The target is an LTXXQ motif family protein from Flavobacteriaceae, and the sequence shown may be just one domain of it. The binding site is a mostly helical surface with a short stretch of loop, and the binder is an antibody Fv.

Target sequence: MKKIFFSTLFLFAISNVTFAQEKKEADAKTLAKAELNELVAEITLDNSLENGLYMLLVYKHDALAKATSDNERNAVYETMKSKLDGSLTPEQLKKLKSNKKLYENLIK

Starting design: VH: QVQLVQSGAEVKKPGASVKVSCKAFGYILTDYDIHWVRQAPGQGLEWVGWIDPGLLLTNYAQKFQGRVTMTRDTSISTAYMELSRLRSDDTAVYYCARDDSSISGLDIWGQGTMVTVSS VL: DIQMTQSPSSVSASVGDRVTIACRASESIEDKLNWYQQRPGKAPQLLIYAASNLHSGVPSRFSGSGSGTDFTLTINSLQPEDFATYYCQQALRAPFTFGGGTKLEIK

Modelled complex:
Amino acid sequence: MKKIFFSTLFLFAISNVTFAQEKKEADAKTLAKAELNELVAEITLDNSLENGLYMLLVYKHDALAKATSDNERNAVYETMKSKLDGSLTPEQLKKLKSNKKLYENLIK
Amino acid sequence: QVQLVQSGAEVKKPGASVKVSCKAFGYILTDYDIHWVRQAPGQGLEWVGWIDPGLLLTNYAQKFQGRVTMTRDTSISTAYMELSRLRSDDTAVYYCARDDSSISGLDIWGQGTMVTVSS
Amino acid sequence: DIQMTQSPSSVSASVGDRVTIACRASESIEDKLNWYQQRPGKAPQLLIYAASNLHSGVPSRFSGSGSGTDFTLTINSLQPEDFATYYCQQALRAPFTFGGGTKLEIK
């Protein structure tokens, strides 16, 4: 009876796609949280800015996971640089950029 | 078809606050940054700040730090700029404008909101 | 902050004239320069982005040039609707400062 087997395979395929999408989003959030934790160890952020930068880092990891070319990856890096630099005060940005490894990891 | 529609003119006394709305039509608000630019009577354009309405990130010109707050309500496709502790030299037309990141230019502007601060 | 200086502050010209407006940045802004037109009582409108690219719907008599610190807007064969104030704006980094404007008046 291929109908029952096909239905089981179809539900399995749908579940795998949904599970893979949920895992991919969880991976992005986990990576973003780790990076945010390093960032807040370096500079003081208010709650609104902290949340916005967390979401920016989630965006980065999600966009990089979808990118298929160097042009797409470079566009993500430019967005990250623009938003990160633009969201921080000059003092915060100077302090962050003094940790070059961390700054590069946040952008890339 | 794409447009930004702002709230009506406001008259305020020194020390008050004003909140200007900017409603987006014909596109998804969270896809583009919104900049706020003001123009005092007979004067040039002055950049106030921007908001990323998707990420709720903001950047304000130093002159406005501590007095301006930019927010949004995505459920009604509306961005807001609130300016507190108003003084007479805050009298200006306040514009919202959409930033198209693909060109890095303000391609759609609201009609402007006149804010008059007088005692 | 990047200061943007426009010159002249005003210019009188006749229909059919060629007009050139200058914009100078206090430091290199690469090609990150926009030009806006503001007609009296109206919101600004984007004319040119990235120094030389005409925005959609802008007549070909408008052109922009320059890079680094020195930029120009040129209007060939001035039309009655071109009498307005023109602003440059740097788009390299916040604060995204404007030039002081150039008022183009009918002679």

Residues are numbered sequentially along each chain, not by an antibody scheme. Every structure and binding effect described here is computed rather than measured.

The site spans target S48, L49, G52, L53, M55, L56, Y59, K83, G86 and S87 in helices, plus loop residues L88 and T89. At the start, heavy-chain D33 and D52 form salt bridges with target K83. Heavy-chain L55 and L57 lie against the helical surface, while heavy-chain W50 and N59 meet target G86. Each mutant is compared with the working design, meaning the best one so far.

## Mutant 1

Q: What does heavy-chain L55->F, in CDR-H2, do to the starting design?

A: It gives a predicted gain. Leucine rests against target M55 and L56, and phenylalanine keeps those contacts while also reaching target Y59. The larger ring probably covers this hydrophobic patch more fully. The swap enters the working design.

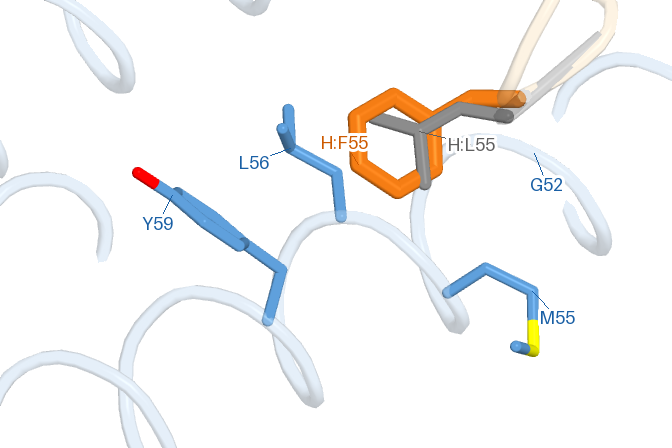
Heavy-chain L55->F beside target G52, M55, L56 and Y59, with the old side chain gray, the new one orange and target residues blue. These views use one predicted model apiece and draw its polar contacts as dashes; the text counts only contacts that most of the models share.

## Mutant 2

Q: How does light-chain A94->I, in CDR-L3, fare?

A: Predicted binding is about the same. Alanine has no consistent contact with the target, whereas the longer isoleucine reaches target G86. That added contact seems too little to matter alone here, and the working design keeps alanine.

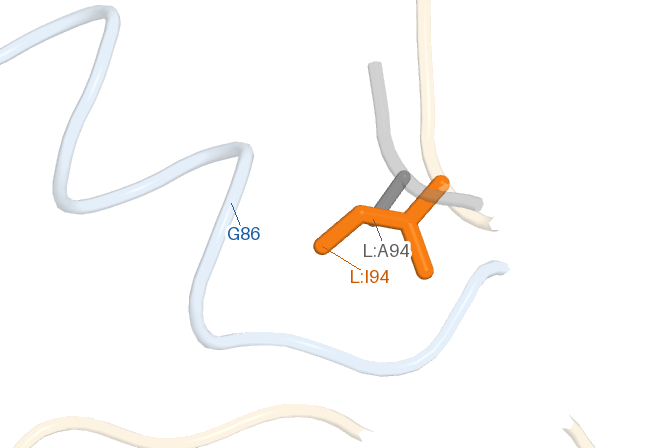
Light-chain A94->I beside target G86.

## Mutant 3

Q: What follows from heavy-chain T58->K, in CDR-H2?

A: The prediction hardly moves. Threonine grazes target S87, and lysine only brushes target S48, G86 and S87. The new charge finds no salt-bridge partner on the target, and the swap is set aside.

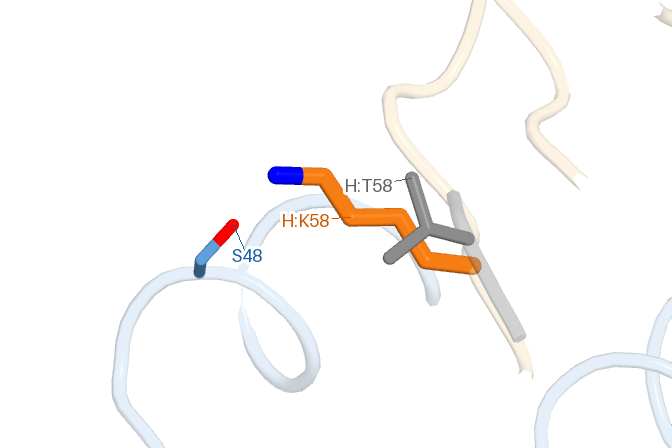
Heavy-chain T58->K near target S48.

## Mutant 4

Q: What happens with heavy-chain D52->E and L57->F together in CDR-H2?

A: The result is a large predicted loss. Beforehand, heavy-chain D52 pairs with target K83, and heavy-chain L57 nestles against target G52, L53 and S87. The mutant cannot be placed reliably on the target, so its contacts are unknown. A longer acid might misalign the salt bridge, or the ring might crowd the helix, but neither swap can be singled out. Both are dropped.

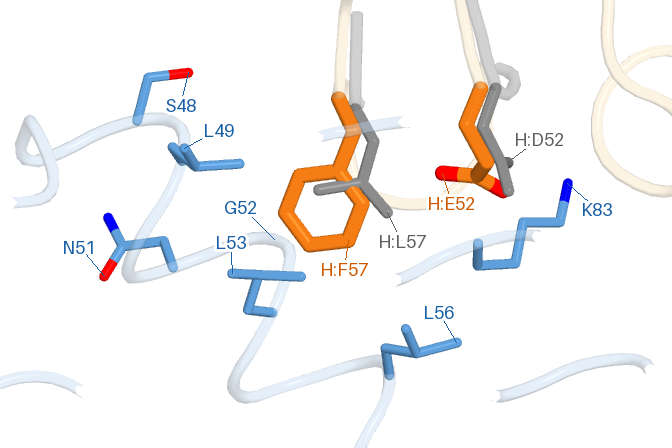
Heavy-chain D52->E and L57->F laid onto the earlier pose, with target residues including G52, L53, L56 and K83.

## Mutant 5

Q: What is the effect of adding a hydroxyl through heavy-chain F55->Y?

A: A large predicted loss follows. Phenylalanine lies against target M55, L56 and Y59, but with tyrosine no dependable binding arrangement emerges. Since leucine and phenylalanine are both accommodated, a likely cause is the cost of burying a polar hydroxyl in a nonpolar patch. Phenylalanine stays.

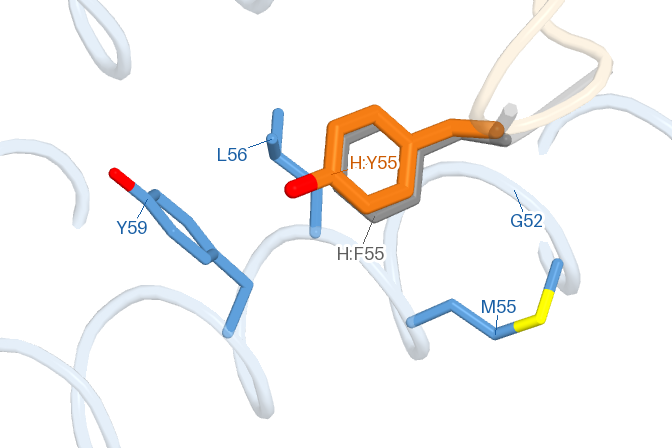
Heavy-chain F55->Y with target G52, M55, L56 and Y59.

## Mutant 6

Q: How does the design respond to heavy-chain G54->R, also in CDR-H2?

A: It shows a predicted gain. Glycine makes no lasting contact, and arginine just skims target Y59. Arginine can sit favorably against aromatic rings, but so light a touch does not really explain the result. The working design now carries heavy-chain R54 and F55.

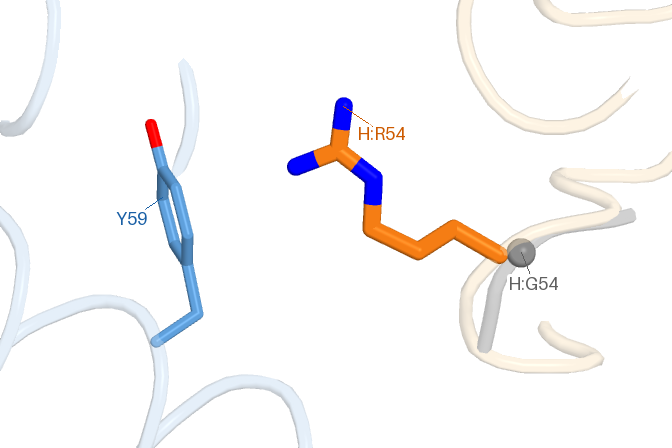
Heavy-chain G54->R near target Y59.

## Mutant 7

Q: What comes of the smaller, polar side chain in heavy-chain L57->S?

A: The predicted loss is large. Leucine fits against target G52, L53 and S87, while the serine mutant has no trustworthy placement. A glycine leaves a hollow on a helix surface, and leucine plausibly fills the one at target G52 in a way serine cannot. Leucine is retained.

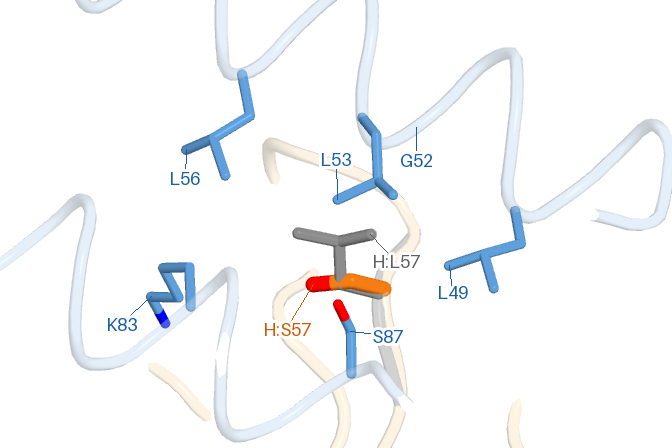
Heavy-chain L57->S laid onto the earlier pose, with target residues including G52, L53, L56 and S87.

## Mutant 8

Q: What if heavy-chain T58->K is combined with heavy-chain S104->R, in CDR-H3?

A: Predicted binding stays roughly level. At heavy-chain position 58, a faint touch on target G86 and S87 narrows to S87. Heavy-chain S104 has no regular partner, but arginine hydrogen-bonds to the side chain and backbone of target S82.

The pose also shifts. Heavy-chain W50 and N59 gain hydrogen bonds to the backbones of target G86 and L88, respectively, and the backbone of heavy-chain S101 bonds to target S82. Meanwhile, heavy-chain N59 stops pressing against target G86. The new bonds may only repay the cost of displacing water from polar groups. Neither swap is adopted here.

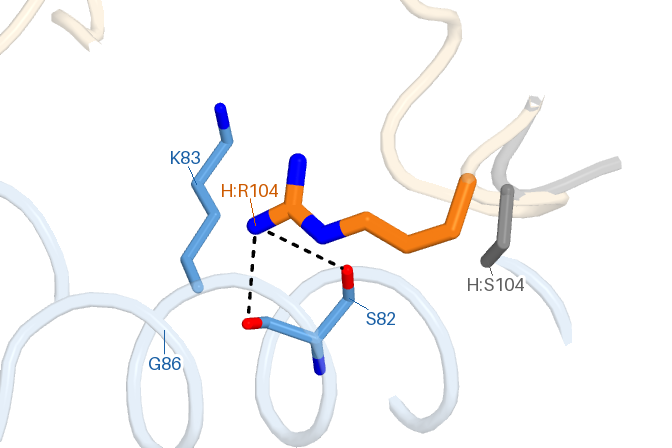
Heavy-chain S104->R with target S82, K83 and G86, the old binder laid onto the new pose.

## Mutant 9

Q: How do heavy-chain W50->Q and L57->I, both in CDR-H2, perform?

A: Together they cause a large predicted loss. Tryptophan covers target G86, whereas glutamine makes no stable contact. Isoleucine keeps leucine's contacts with target G52 and S87 but trades L53 for L56, and heavy-chain N59 no longer rests on target G86. Losing the broad ring is a plausible cause, though isoleucine's different branching may also matter. The working design is unchanged.

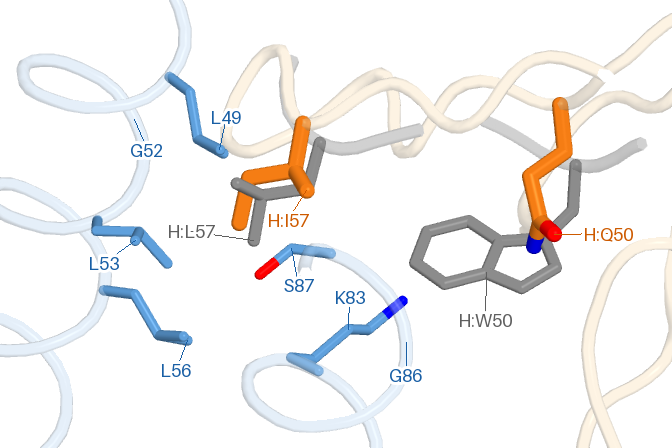
Heavy-chain W50->Q and L57->I with target residues including G52, L53, L56, G86 and S87.

## Mutant 10

Q: What results from heavy-chain D52->Y with heavy-chain F55->L?

A: This pair brings a large predicted loss. In the working design, the aspartate bridges to target K83 and the phenylalanine covers target M55, L56 and Y59. The mutant's position is too uncertain to assign contacts. Leucine reverses the earlier predicted gain, and tyrosine replaces a compact charge with a bulky neutral ring, so both may contribute. Neither is kept.

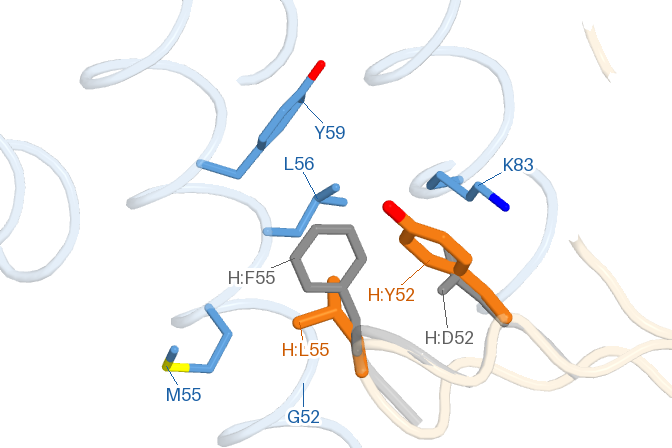
Heavy-chain D52->Y and F55->L laid onto the earlier pose, with target G52, M55, L56, Y59 and K83.

## Mutant 11

Q: What does heavy-chain T58->K do alone, now that heavy-chain R54 is present?

A: There is no appreciable predicted change. Threonine lightly touches target G86 and S87, and lysine only S87. Elsewhere, heavy-chain R54 settles against target Y59 while heavy-chain N59 loses its packing with target G86, changes that may offset each other. Threonine remains in the working design.

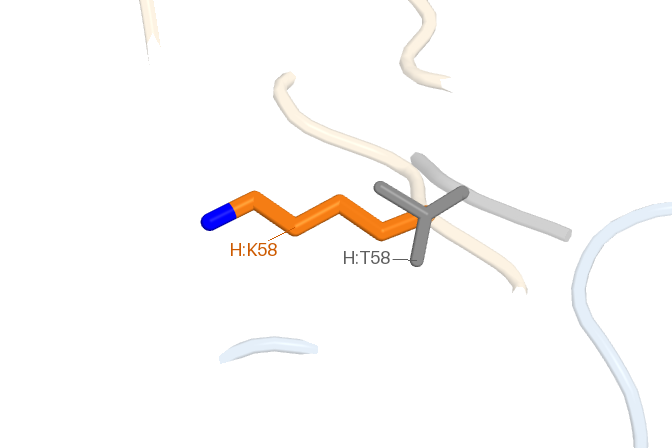
Heavy-chain T58->K, with no target residue close enough to be drawn.

## Mutant 12

Q: What is the outcome of heavy-chain W50->E and D52->W, which reverse the order of ring and acid?

A: The outcome is a large predicted loss. Glutamate gives up tryptophan's contact with target G86 and forms a salt bridge with target K83. The new tryptophan loses aspartate's salt bridge but lies against target L56, T79 and K83. Heavy-chain L57 also parts from target S87, and heavy-chain N59 loses its hydrogen bond to the target G86 backbone. The new contacts apparently cannot replace the original fit, and both swaps are discarded.

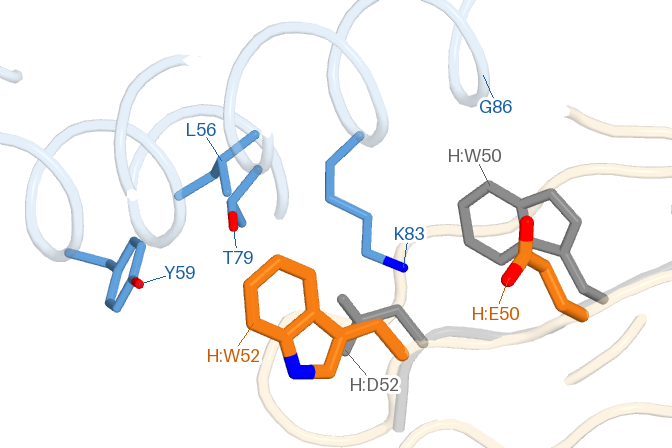
Heavy-chain W50->E and D52->W with target L56, Y59, T79, K83 and G86.

## Mutant 13

Q: How does heavy-chain T58->K fare alongside light-chain A94->I?

A: The combination yields a predicted gain. Lysine, like threonine, only skirts target G86 and S87. Isoleucine meets target G86 where alanine has no firm contact, and heavy-chain N59 gains a hydrogen bond to the target L88 backbone.

Each swap alone makes little difference, so they may cooperate in seating this edge of the interface. However, isoleucine is tested alone only without heavy-chain R54, which leaves that reading uncertain. Both swaps join the working design.

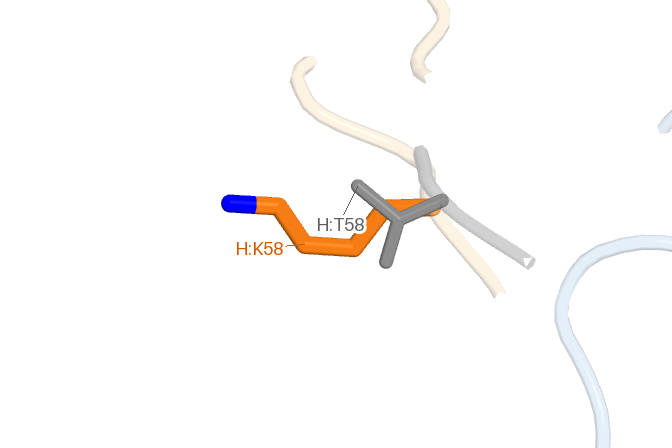
Heavy-chain T58->K, with no target residue near enough to show.

## Mutant 14

Q: What does an aromatic side chain do in heavy-chain L57->Y?

A: It produces a large predicted loss. Leucine now contacts target G52, L53, L56 and S87, and the tyrosine mutant cannot be positioned with confidence. Taken with serine, this suggests a snug nonpolar hollow that suits leucine's size and shape. The paired mutants containing phenylalanine or isoleucine are consistent with that idea. Leucine stays.

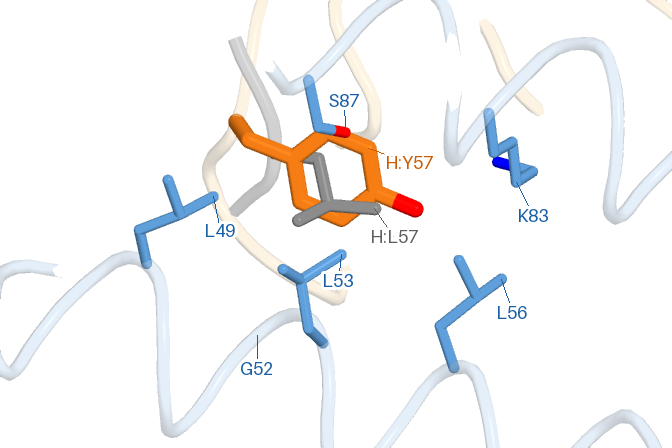
Heavy-chain L57->Y with target residues including G52, L53, L56 and S87.

## Mutant 15

Q: What happens with heavy-chain S104->R as the only swap?

A: The prediction is essentially unchanged. Serine has no persistent contact, while arginine leans on target S82 and hydrogen-bonds to its backbone. Restraining and desolvating a long, charged side chain may cancel the benefit. The swap is not carried forward.

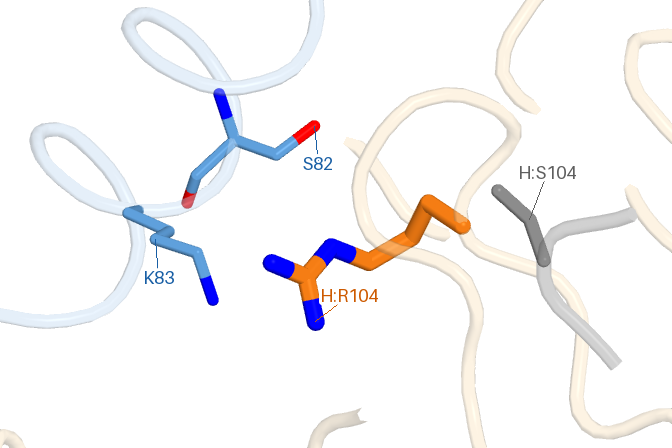
Heavy-chain S104->R beside target S82 and K83.

## What the target wants

The best design overall is mutant 13, which carries heavy-chain G54->R, L55->F and T58->K with light-chain A94->I. It shows a large predicted gain over the start, and its interface is modelled with confidence.

Final design: VH: QVQLVQSGAEVKKPGASVKVSCKAFGYILTDYDIHWVRQAPGQGLEWVGWIDPRFLLKNYAQKFQGRVTMTRDTSISTAYMELSRLRSDDTAVYYCARDDSSISGLDIWGQGTMVTVSS VL: DIQMTQSPSSVSASVGDRVTIACRASESIEDKLNWYQQRPGKAPQLLIYAASNLHSGVPSRFSGSGSGTDFTLTINSLQPEDFATYYCQQALRIPFTFGGGTKLEIK

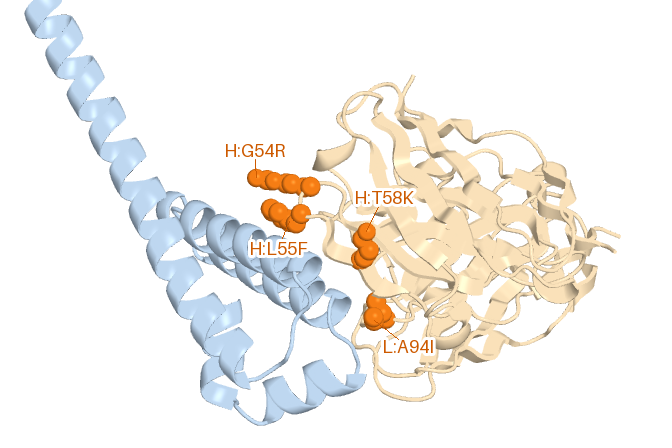
The whole final complex, with the target pale blue, the binder pale orange and side chains that differ from the start as orange spheres.

The predictions favor an interface carried mainly by CDR-H2, with closely fitted nonpolar side chains. Heavy-chain F55 spreads over target G52, M55, L56 and Y59, and heavy-chain L57 sits among target G52, L53, L56 and S87.

They also favor keeping the acidic heavy-chain D33 and D52 beside target K83, the broad ring of heavy-chain W50 over target G86, and the amide of heavy-chain N59 bonded to the backbone of target G86 and L88. This evidence is less direct, because heavy-chain W50 and D52 change only in paired swaps, and D33 and N59 never change. At the edges, heavy-chain R54 is favored, as is light-chain I94 together with heavy-chain K58.

In the heavy chain, the predictions argue against tyrosine at 55, serine or tyrosine at 57, and the tested combinations that replace W50 or D52. Extra hydrogen bonds from heavy-chain position 104 to target S82 bring no clear predicted gain.